# Redesigning a nanobody against guanylate kinase

The target, guanylate kinase from Bilateria: MRESATGAVMAGPRPVVLSGPSGAGKSTLLKMLMKEFNGLFGFSVSHTTRKPRPGEVNGKDYHYVSREVMQAGISNGEFIEHAEFSGNLYGTSKAAVQEVQARNLICILDIEMQGVKSIKKTDLNPIYISIQPPSMDILEKRLRDRKTESEESLQKRLRAASVDLEISKEPGLFDVVIVNDNLDDAYRELKGALIEEIQTVQGSTKA

The starting nanobody, numbered sequentially along the chain: QVQLQESGGGLVQAGGSLRLSCAASGNIPSNGFMGWYRQAPGKEREFVAAIIGDGDTYYADSVKGRFTISRDNAKNTVYLQMNSLKPEDTAVYYCASSLLIYWGQGTQVTVSS

Predicted complex (target, then binder):
């Protein structure tokens, strides 16, 4: 069996990169999508250098690796994005996304903006979707109404969101930019951006 | 999709040697991660050795100098040469690929004193 033929045919559905600032409504929209199209979506399992906590299952919660192995994987270009948090490395490997695709599932990648540009350099060929608030004023109101963080934290979040918004306007970066003013309208746009891929996966499972 | 098949395990006396093999099929890049892990009864699965890239190798401290990992890309096979075996090396040895996404079913290694 030729690998190129099986790799191309068996690559599976295009992954979806879902990006946007905290407070733009990504989580809510994603929950609506997965509820309506139950069983068509999956998430890649991240790699981490931290040790498993009690009750965590390798291959389900994380792929647990040593720091040395993870750094080697980073250096060998096996991660599409990675970050350090509290002394541990975390990352999304290309192979983890491909594993979801091999199960005939649309892999959802909830990726911050810097990761979006990194993924563009890969051959994953995802659908790129940005979810944005209607304005920075509205985002600020939404975040303040939560009453969950200090003013310092809020301002840091707003600065990051402002940069995210400006970058999202870059021509060719995203296939679709969805402004989440009305939730139902934003959901309709999200569904519309994915409907061809959803129908392709549904057709494969029916056949 | 990747499938891994280990072989070469068995019973050996302390101080002896074994060579494990892991044949891989499916979509594995020739320079990708391949590694060996082991699990003794009642213990967590632990890292043993890995090979990645142009032959960069990594070893757990407990096996350095005694174990050697190598790869034959033409056969899509990774090997673990285990020398100077000790009773504490007794475990089921698992082959892993793609940064631990895919695993074999394991091969038993038993080192008698």
């Amino acid at each position: 069996m030729r690998e190129s033929a099986t790799g191309a045919v068996m690559a599976g559905p295009r992954p979806v990169v879902l990006s946007g600032p905290s407070g733009a409504g990504k989580s809510t929209l994603l929950k609506m999508l997965m509820k309506e199209f139950n069983g068509l979506f999956g998430f890649s399992v991240s790699h981490t250098t931290r040790k498993p906590r009690p009750g965590e299952v390798n291959g389900k919660d994380y792929h647990y690796v040593s720091r040395e192995v993870m750094q080697a994987g980073i250096s060998n270009g096996e991660f599409i994005e990675h970050a350090e948090f509290s002394g541990n490395l975390y990352g999304t490997s290309k192979a983890a996304v491909q594993e979801v695709q091999a199960r005939n599932l649309i892999c959802i990648l909830d990726i911050e903006m810097q990761g979006v540009k990194s993924i563009k350099k890969t051959d994953l060929n995802p659908i790129y979707i940005s979810i944005q608030p209607p304005s920075m004023d509205i985002l600020e109101k939404r975040l303040r109404d939560r009453k969950t963080e200090s003013e310092e934290s809020l301002q840091k979040r707003l600065r990051a969101a402002s940069v995210d918004l400006e970058i999202s306007k870059e021509p060719g970066l995203f296939d679709v930019v969805i402004v989440n003013d009305n939730l139902d309208d934003a959901y309709r746009e999200l569904k519309g951006a994915l409907i061809e891929e959803i129908q392709t996966v549904q057709g494969s499972t029916k056949a | 999709q990747v499938q891994l098949q280990e072989s070469g395990g068995g019973l050996v006396q302390a101080g002896g040697s074994l060579r494990l093999s892991c044949a891989a099929s499916g979509n594995i890049p020739s320079n990708g991660f391949m590694g060996w892990y082991r699990q003794a009864p009642g213990k967590e699965r632990e890292f043993v050795a890995a090979i990645i890239g142009d032959g960069d190798t990594y070893y757990a401290d407990s096996v350095k100098g005694r174990f050697t990992i190598s790869r034959d890309n033409a056969k899509n096979t990774v090997y673990l040469q285990m020398n100077s075996l000790k009773p504490e090396d007794t475990a089921v040895y698992y082959c892993a690929s793609s940064l631990l996404i895919y695993w074999g079913q394991g091969t038993q290694v038993t080192v008698s004193s």

All structures and binding effects described here were computed, not measured.

## 1. Asn31→Ser and Phe33→Leu

Both substitutions fell in the binder's CDR1. Asn31 made a backbone hydrogen bond to target Asn76, while Phe33 rested on target Val69 and made a backbone hydrogen bond to Glu78. Relative to the starting baseline, the pair was predicted to bind worse. No reliable complex emerged, and the candidate was dropped. Leucine may have covered Val69 less well than a ring, though serine could also have been responsible.

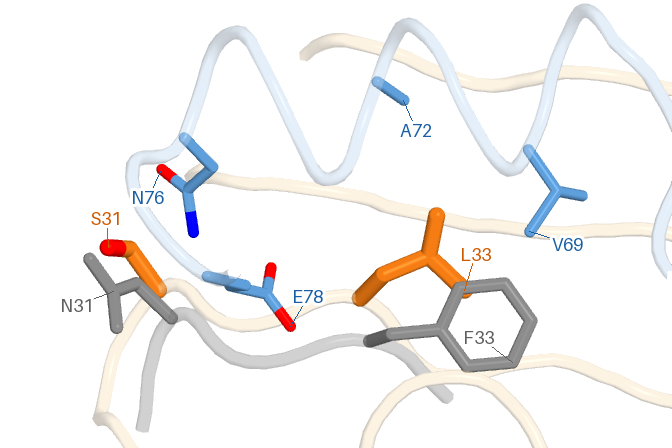
Phe33→Leu and Asn31→Ser near target Val69, Asn76 and Glu78, with old side chains gray, new ones orange and target residues blue. Throughout, dashed lines are the polar contacts of just the one model drawn; some don't hold up in repeat predictions, and the text doesn't count them.

## 2. Asn31→Asp and Ser98→Ala

Binder Asn31 bonded to target Asn76, and Ser98, in CDR3, only grazed target His47 and Ala95. With these substitutions, the modelled binder became neither tighter nor weaker, so the baseline stood. Asp31 kept the backbone bond and Ala98 the same faint contacts, although binder Ile101 lost target Glu99. Both replacements resembled the originals in size, which probably explained their tolerance.

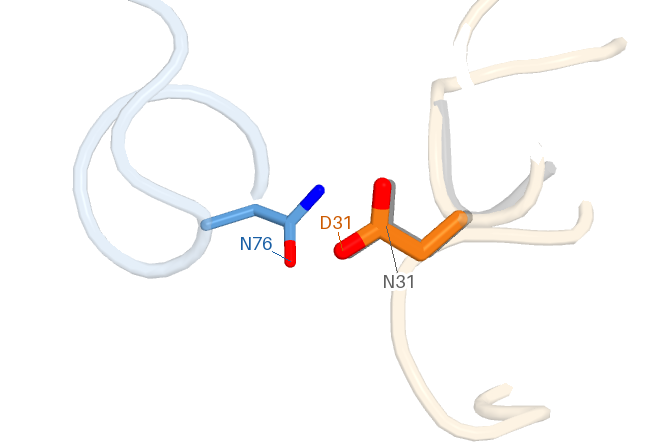
Asn31→Asp beside target Asn76.

## 3. Phe33→Trp

The binder's Phe33 lay against target Val69, with a backbone bond to Glu78. According to the structural model, tryptophan increased binding, and it entered the baseline. Trp33 kept both interactions, while binder Leu99 stopped packing against target Glu78 and Ile101 against Glu99. The broader ring may have covered the nonpolar surface more fully, but the contacts alone did not explain the gain.

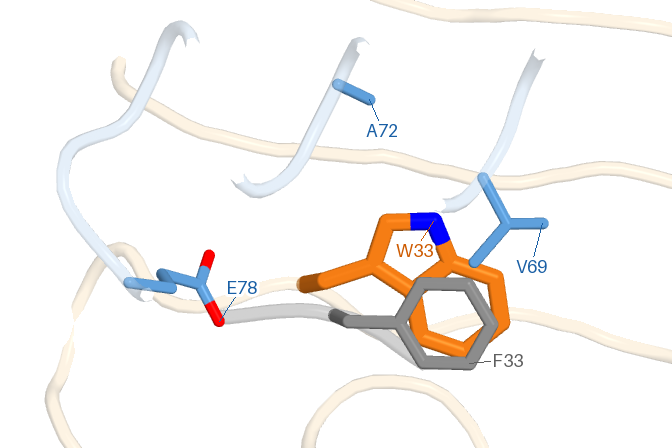
Phe33→Trp with target Val69, Ala72 and Glu78.

## 4. Leu99→Val

In CDR3, binder Leu99 made a backbone hydrogen bond to target His47 and nestled against His47, Val69, Gly73 and Phe79. With valine there, binding was expected to go down, and leucine stayed. The candidate could not be placed with confidence. In this version of the loop, the shorter, β-branched side chain perhaps could not settle into the site that leucine had filled.

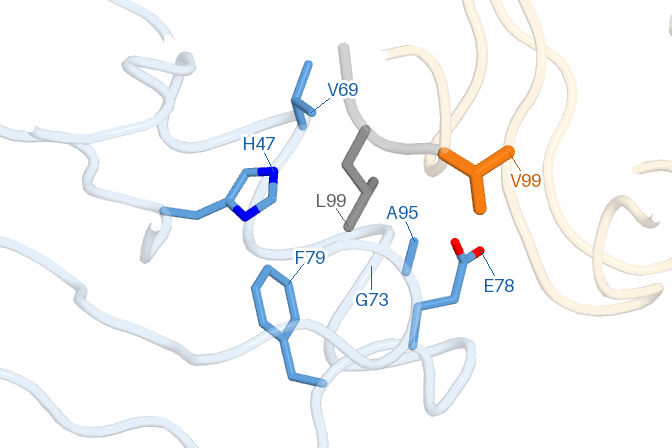
Leu99→Val, overlaid on the earlier pose, with target His47, Val69, Gly73 and Phe79.

## 5. Trp33→Asn and Gly53→Ile

Binder Trp33 contacted target Val69 and Glu78, while Gly53, in CDR2, brushed target Asn76. Relative to the baseline, this pair was predicted to bind far worse and was discarded. Its position on the target was uncertain. Asparagine removed a large nonpolar surface, and isoleucine added bulk close to the target; either could have been disruptive.

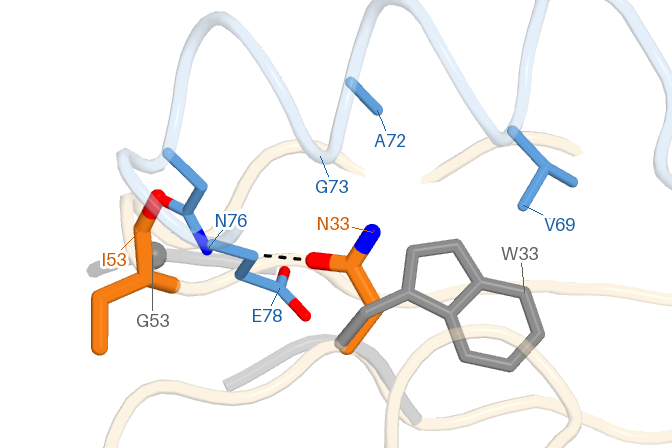
Trp33→Asn and Gly53→Ile near target Val69, Ala72, Asn76 and Glu78.

## 6. Asp54→Ser and Ser98→Gly

The binder's Asp54, in CDR2, had no consistent target contact, and Ser98 lightly touched target His47 and Ala95. Once both were replaced, the binder became tighter in the prediction, and this candidate became the baseline. Ser54 grazed target Asn76, and Gly98 kept the faint contacts. Binder Gly53 gained a backbone bond to target Asn76, and Tyr58 packed against Ala72. Smaller residues may have let the loops settle closer, though neither substitution was tested alone.

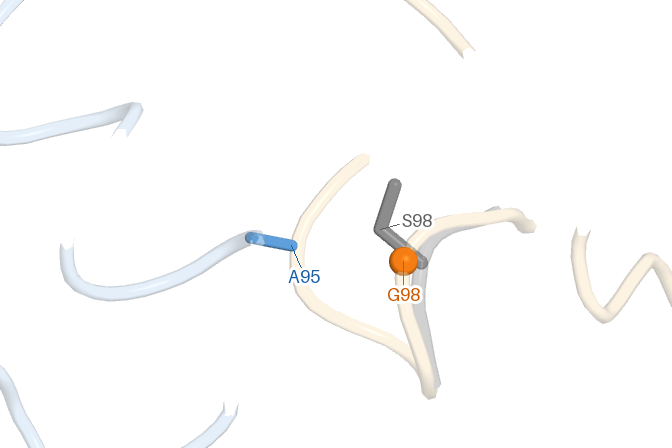
Ser98→Gly beside target Ala95.

## 7. Gly53→Asn and Leu100→Thr

Binder Gly53 now bonded through its backbone to target Asn76, and Leu100, in CDR3, leaned on target Val65. According to the model, these substitutions sharply decreased binding, so neither was kept. No dependable pose was found. Both candidates with a side chain at 53 had fared badly, suggesting a need for glycine's small size or backbone freedom, but each carried a second substitution.

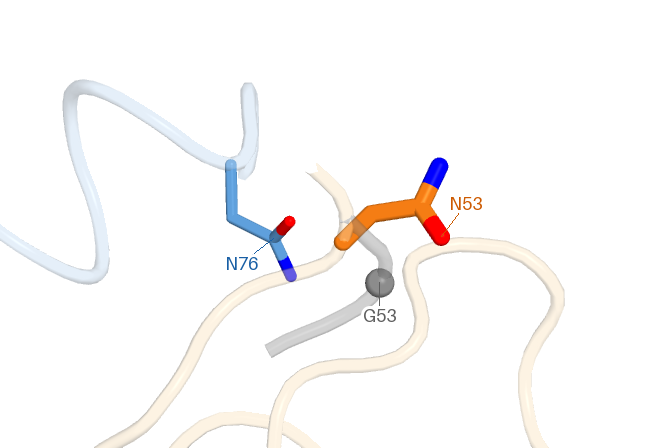
Gly53→Asn beside target Asn76.

## 8. Leu99→Val and Leu100→Gly

Binder Leu99 bonded to target His47 and packed against His47, Gly73, Glu78 and Phe79; Leu100 covered target Val65. With both shortened, binding was predicted to go up, and the pair joined the baseline. Val99 retained all those contacts except Gly73, while Gly100 left Val65 and grazed target His63. Three other binder residues gained packing: Trp33 on target Ala72, framework Phe47 on Val69, and Tyr58 on Glu68.

Valine alone had been unfavorable in candidate 4, so its effect depended on context. Glycine at 100, perhaps helped by the one now at 98, may have let the loop reseat around it.

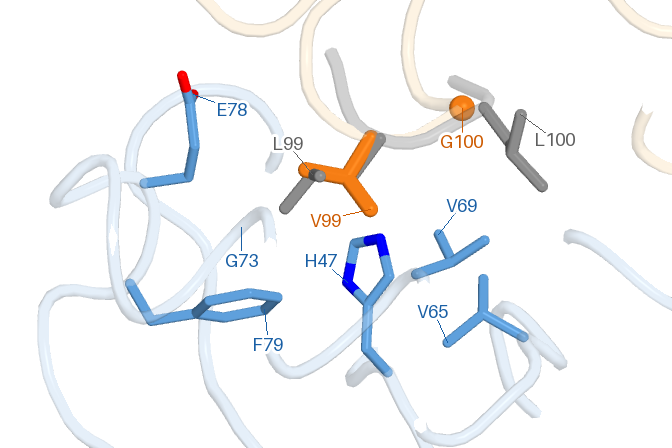
Leu99→Val and Leu100→Gly with target His47, Val65, Glu78 and Phe79.

## 9. Asn31→Tyr and Val99→His

Binder Asn31 held its backbone bond to target Asn76, and Val99 sat among target His47, Glu78 and Phe79. Relative to the baseline, the candidate was expected to bind far worse and was set aside. The model found no convincing arrangement. Histidine may have been too bulky and polar for a site that had housed aliphatic residues, although tyrosine could also have disturbed CDR1.

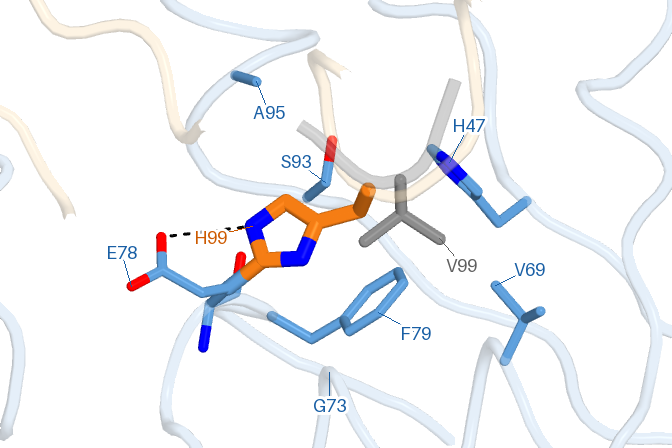
Val99→His among target His47, Glu78 and Phe79.

## 10. Tyr59→Arg and Ile101→Phe

The binder's Tyr59, in CDR2, scarcely reached target Glu68, whereas Ile101, in CDR3, packed against target His47, His63, Ala95, Ala96 and Glu99. With the two substitutions, the modelled binder became much weaker, leaving the baseline unchanged. No trustworthy complex formed. A rigid phenyl ring plausibly overfilled the hollow around 101, but arginine's share could not be separated.

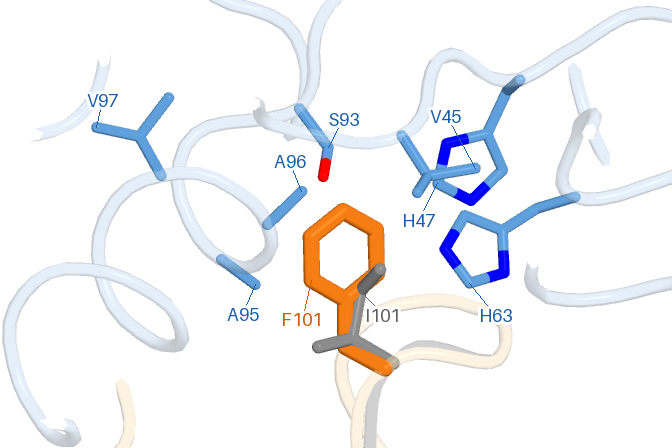
Ile101→Phe, superimposed on the earlier pose, with target His47, His63, Ala95 and Ala96.

## 11. Trp33→Phe and Ile101→Thr

Binder Trp33 spanned target Val69, Ala72 and Glu78, and Ile101 filled the hollow between the target's two histidines and the helix bearing Ala95. According to the model, the pair decreased binding, and it was not retained. Phe33 kept tryptophan's contacts and added target Gly73, but Thr101 packed against Ala95 alone, and binder Ile52 lost target Ala72. Threonine's polar hydroxyl probably suited the hollow poorly, while the return to phenylalanine may have undone candidate 3's gain.

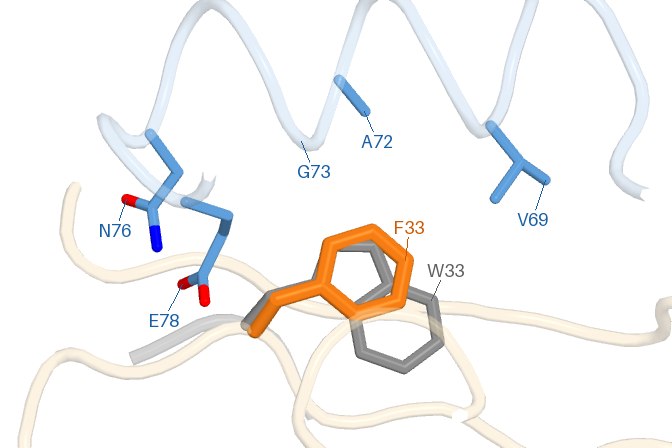
Trp33→Phe with target Val69, Ala72, Gly73 and Glu78.

## 12. Ser54→Lys

Binder Ser54 made only glancing contact with target Asn76. With lysine in its place, predicted binding fell steeply, so serine stayed. Lys54 found no steady partner, binder Gly53 lost its backbone bond to target Asn76, and Trp33 lost Ala72. The long, charged side chain may have shifted CDR2, showing how a residue with little contact can still affect its neighbors.

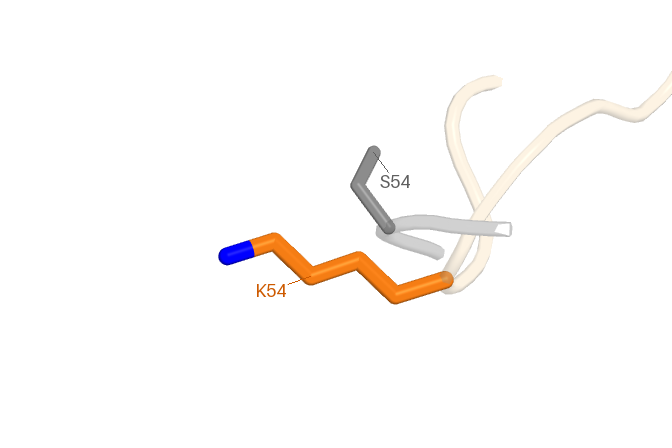
Ser54→Lys, with no target residue close enough to be drawn.

## 13. Tyr102→Phe

At the end of CDR3, binder Tyr102 lay against target Glu99. Relative to the baseline, phenylalanine was predicted to bind about the same, and tyrosine was retained. Phe102 kept Glu99 and also touched target Ala95. The hydroxyl therefore seemed dispensable, with the ring providing the packing.

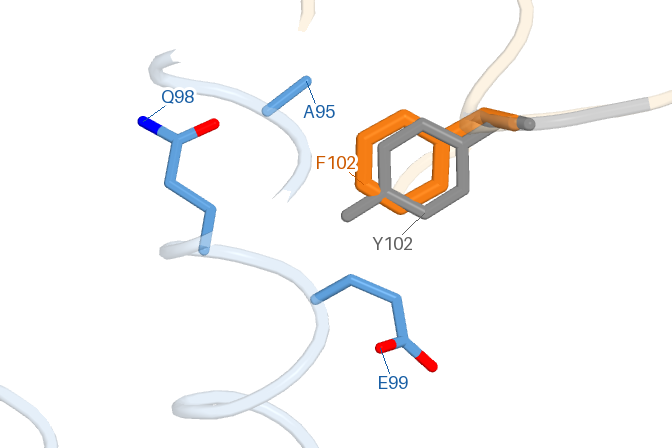
Tyr102→Phe near target Ala95, Gln98 and Glu99.

## 14. Asp56→Lys and Ile101→Val

The binder's Asp56, in CDR2, had no stable target contact, while Ile101 touched target His47, His63, Ala95, Ala96 and Glu99. Once both were replaced, the binder became tighter in the model, giving a new baseline. Lys56 likewise had no partner, and Val101 kept only His63, Ala95 and Ala96, so the contacts did not account for the gain. Valine, threonine's nonpolar look-alike, may have fitted comfortably, or the charge reversal may have favored a surface bearing target Glu68 and Glu78.

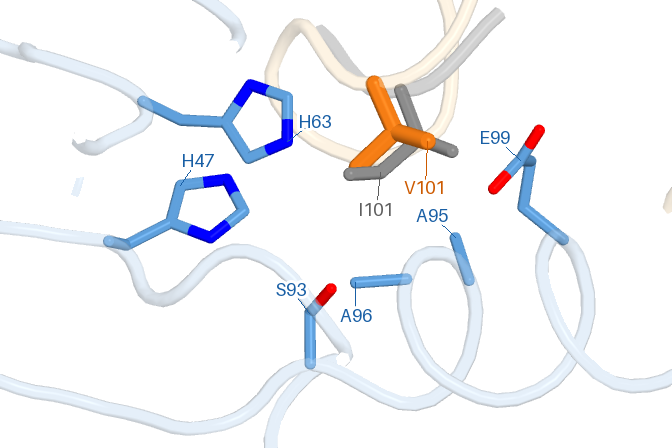
Ile101→Val with target His47, His63, Ala95, Ala96 and Glu99.

## 15. Tyr58→Phe and Gly98→Asp

Binder Tyr58, in CDR2, rested on target Glu68 and Ala72, and Gly98 skimmed target His47, Glu78 and Ala95. According to the model, this pair greatly decreased binding, and it was rejected. The pose was unreliable. Aspartate may have crowded the loop and been repelled by target Glu78, though the loss of tyrosine's hydroxyl could also have mattered.

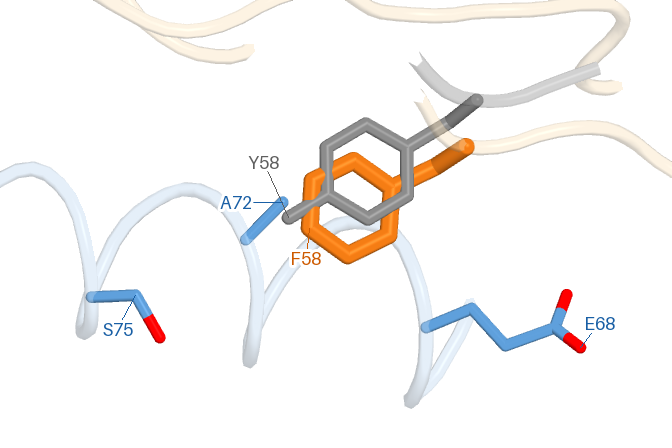
Tyr58→Phe near target Glu68, Ala72 and Ser75.

## 16. Tyr102→Pro

The ring of binder Tyr102 packed against target Glu99. With proline there, binding was expected to drop a long way, and the baseline held. The candidate had no well-defined placement. Unlike phenylalanine, proline removed the aromatic ring and constrained the backbone, either of which could have unsettled CDR3.

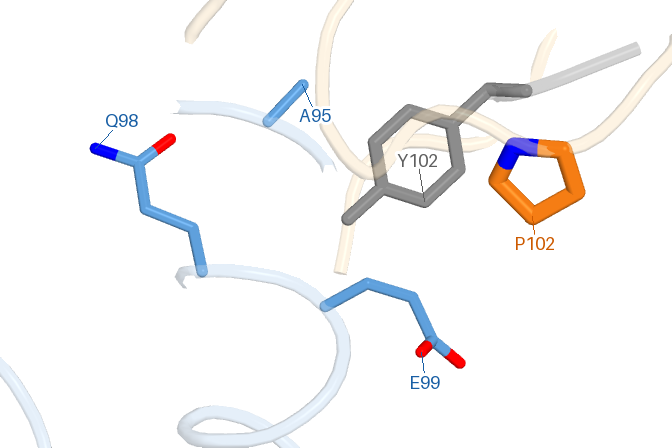
Tyr102→Pro, laid onto the earlier pose, near target Ala95, Gln98 and Glu99.

## 17. Gly98→Ser and Gly100→Arg

Binder Gly98 lay just within reach of target His47, Glu78 and Ala95, and Gly100 now made a backbone hydrogen bond to target His63. Relative to the baseline, the pair was predicted to bind far worse, so both glycines stayed. No credible pose resulted. Earlier designs had accommodated serine at 98 and leucine at 100, but the remodelled loop may have left little room for side chains, especially arginine's.

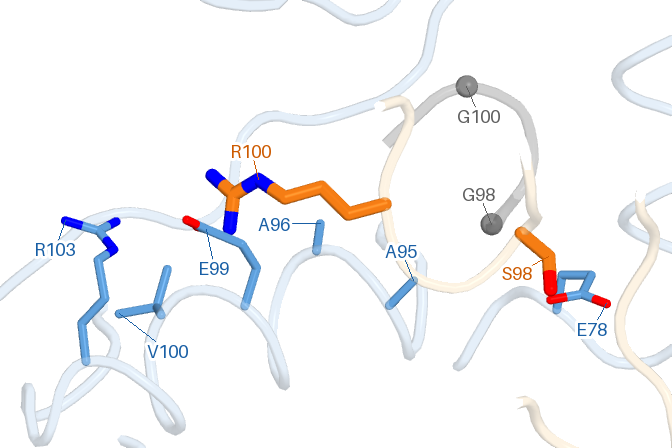
Gly100→Arg and Gly98→Ser, overlaid on the earlier pose, near target Glu78, Ala95, Glu99 and Arg103.

## 18. Tyr58→Lys and Tyr102→Asn

Binder Tyr58 covered target Glu68 and Ala72, and Tyr102 covered target Glu99. With both replaced, the modelled binder became far weaker, and the candidate was dropped. It could not be positioned confidently. Although lysine might have paired with Glu68, losing two flat packing surfaces at once probably outweighed any attraction.

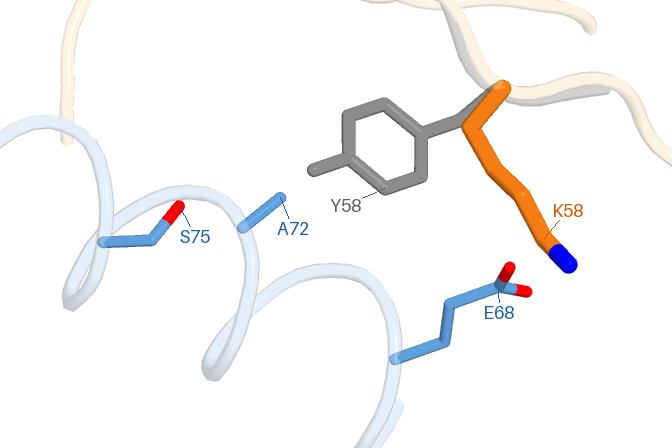
Tyr58→Lys near target Glu68, Ala72 and Ser75.

## What the target wants from a binder

Candidate 14 was the best overall, with a confidently modelled interface and far better predicted binding than the start. It carried Phe33→Trp, Asp54→Ser, Asp56→Lys, Ser98→Gly, Leu99→Val, Leu100→Gly and Ile101→Val.

Its sequence: QVQLQESGGGLVQAGGSLRLSCAASGNIPSNGWMGWYRQAPGKEREFVAAIIGSGKTYYADSVKGRFTISRDNAKNTVYLQMNSLKPEDTAVYYCASGVGVYWGQGTQVTVSS

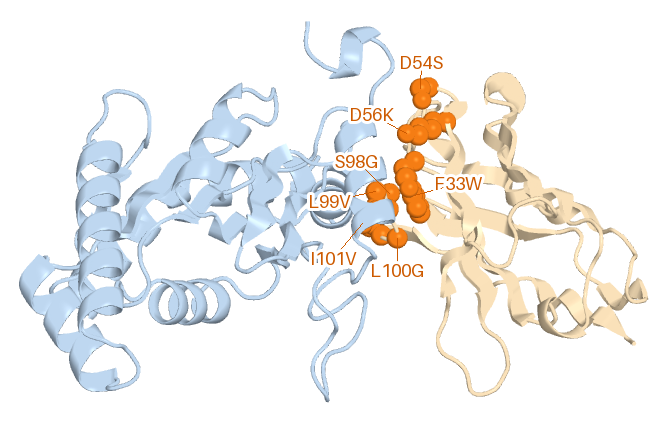
The final complex, with the target pale blue, the binder pale orange and side chains that differ from the start as orange spheres.

The predictions favored broad, largely nonpolar cover for the target helix bearing Glu68, Val69 and Ala72, supplied by binder Trp33, Phe47, Ile52 and Tyr58. Tryptophan beat phenylalanine at 33 in a direct comparison. Backbone hydrogen bonds ran from binder Asn31 and Gly53 to target Asn76, and from Trp33 to Glu78.

In CDR3, they favored compact aliphatic residues alternating with glycines. Binder Val99 bonded to target His47 and packed against it, Glu78 and Phe79, but was favorable only in the loop containing Gly98 and Gly100. Gly100 bonded to target His63, and Val101 fitted against His63, Ala95 and Ala96. An aromatic ring at 102, tyrosine or phenylalanine, suited target Glu99.

The clearest things to avoid were lysine at binder position 54, proline at 102, and valine at 99 in the original loop. Paired substitutions argued more tentatively against nonaromatic residues at 33 and 58, any side chain at 53, charge at 98 or 100, and rings or polar groups at 99 and 101.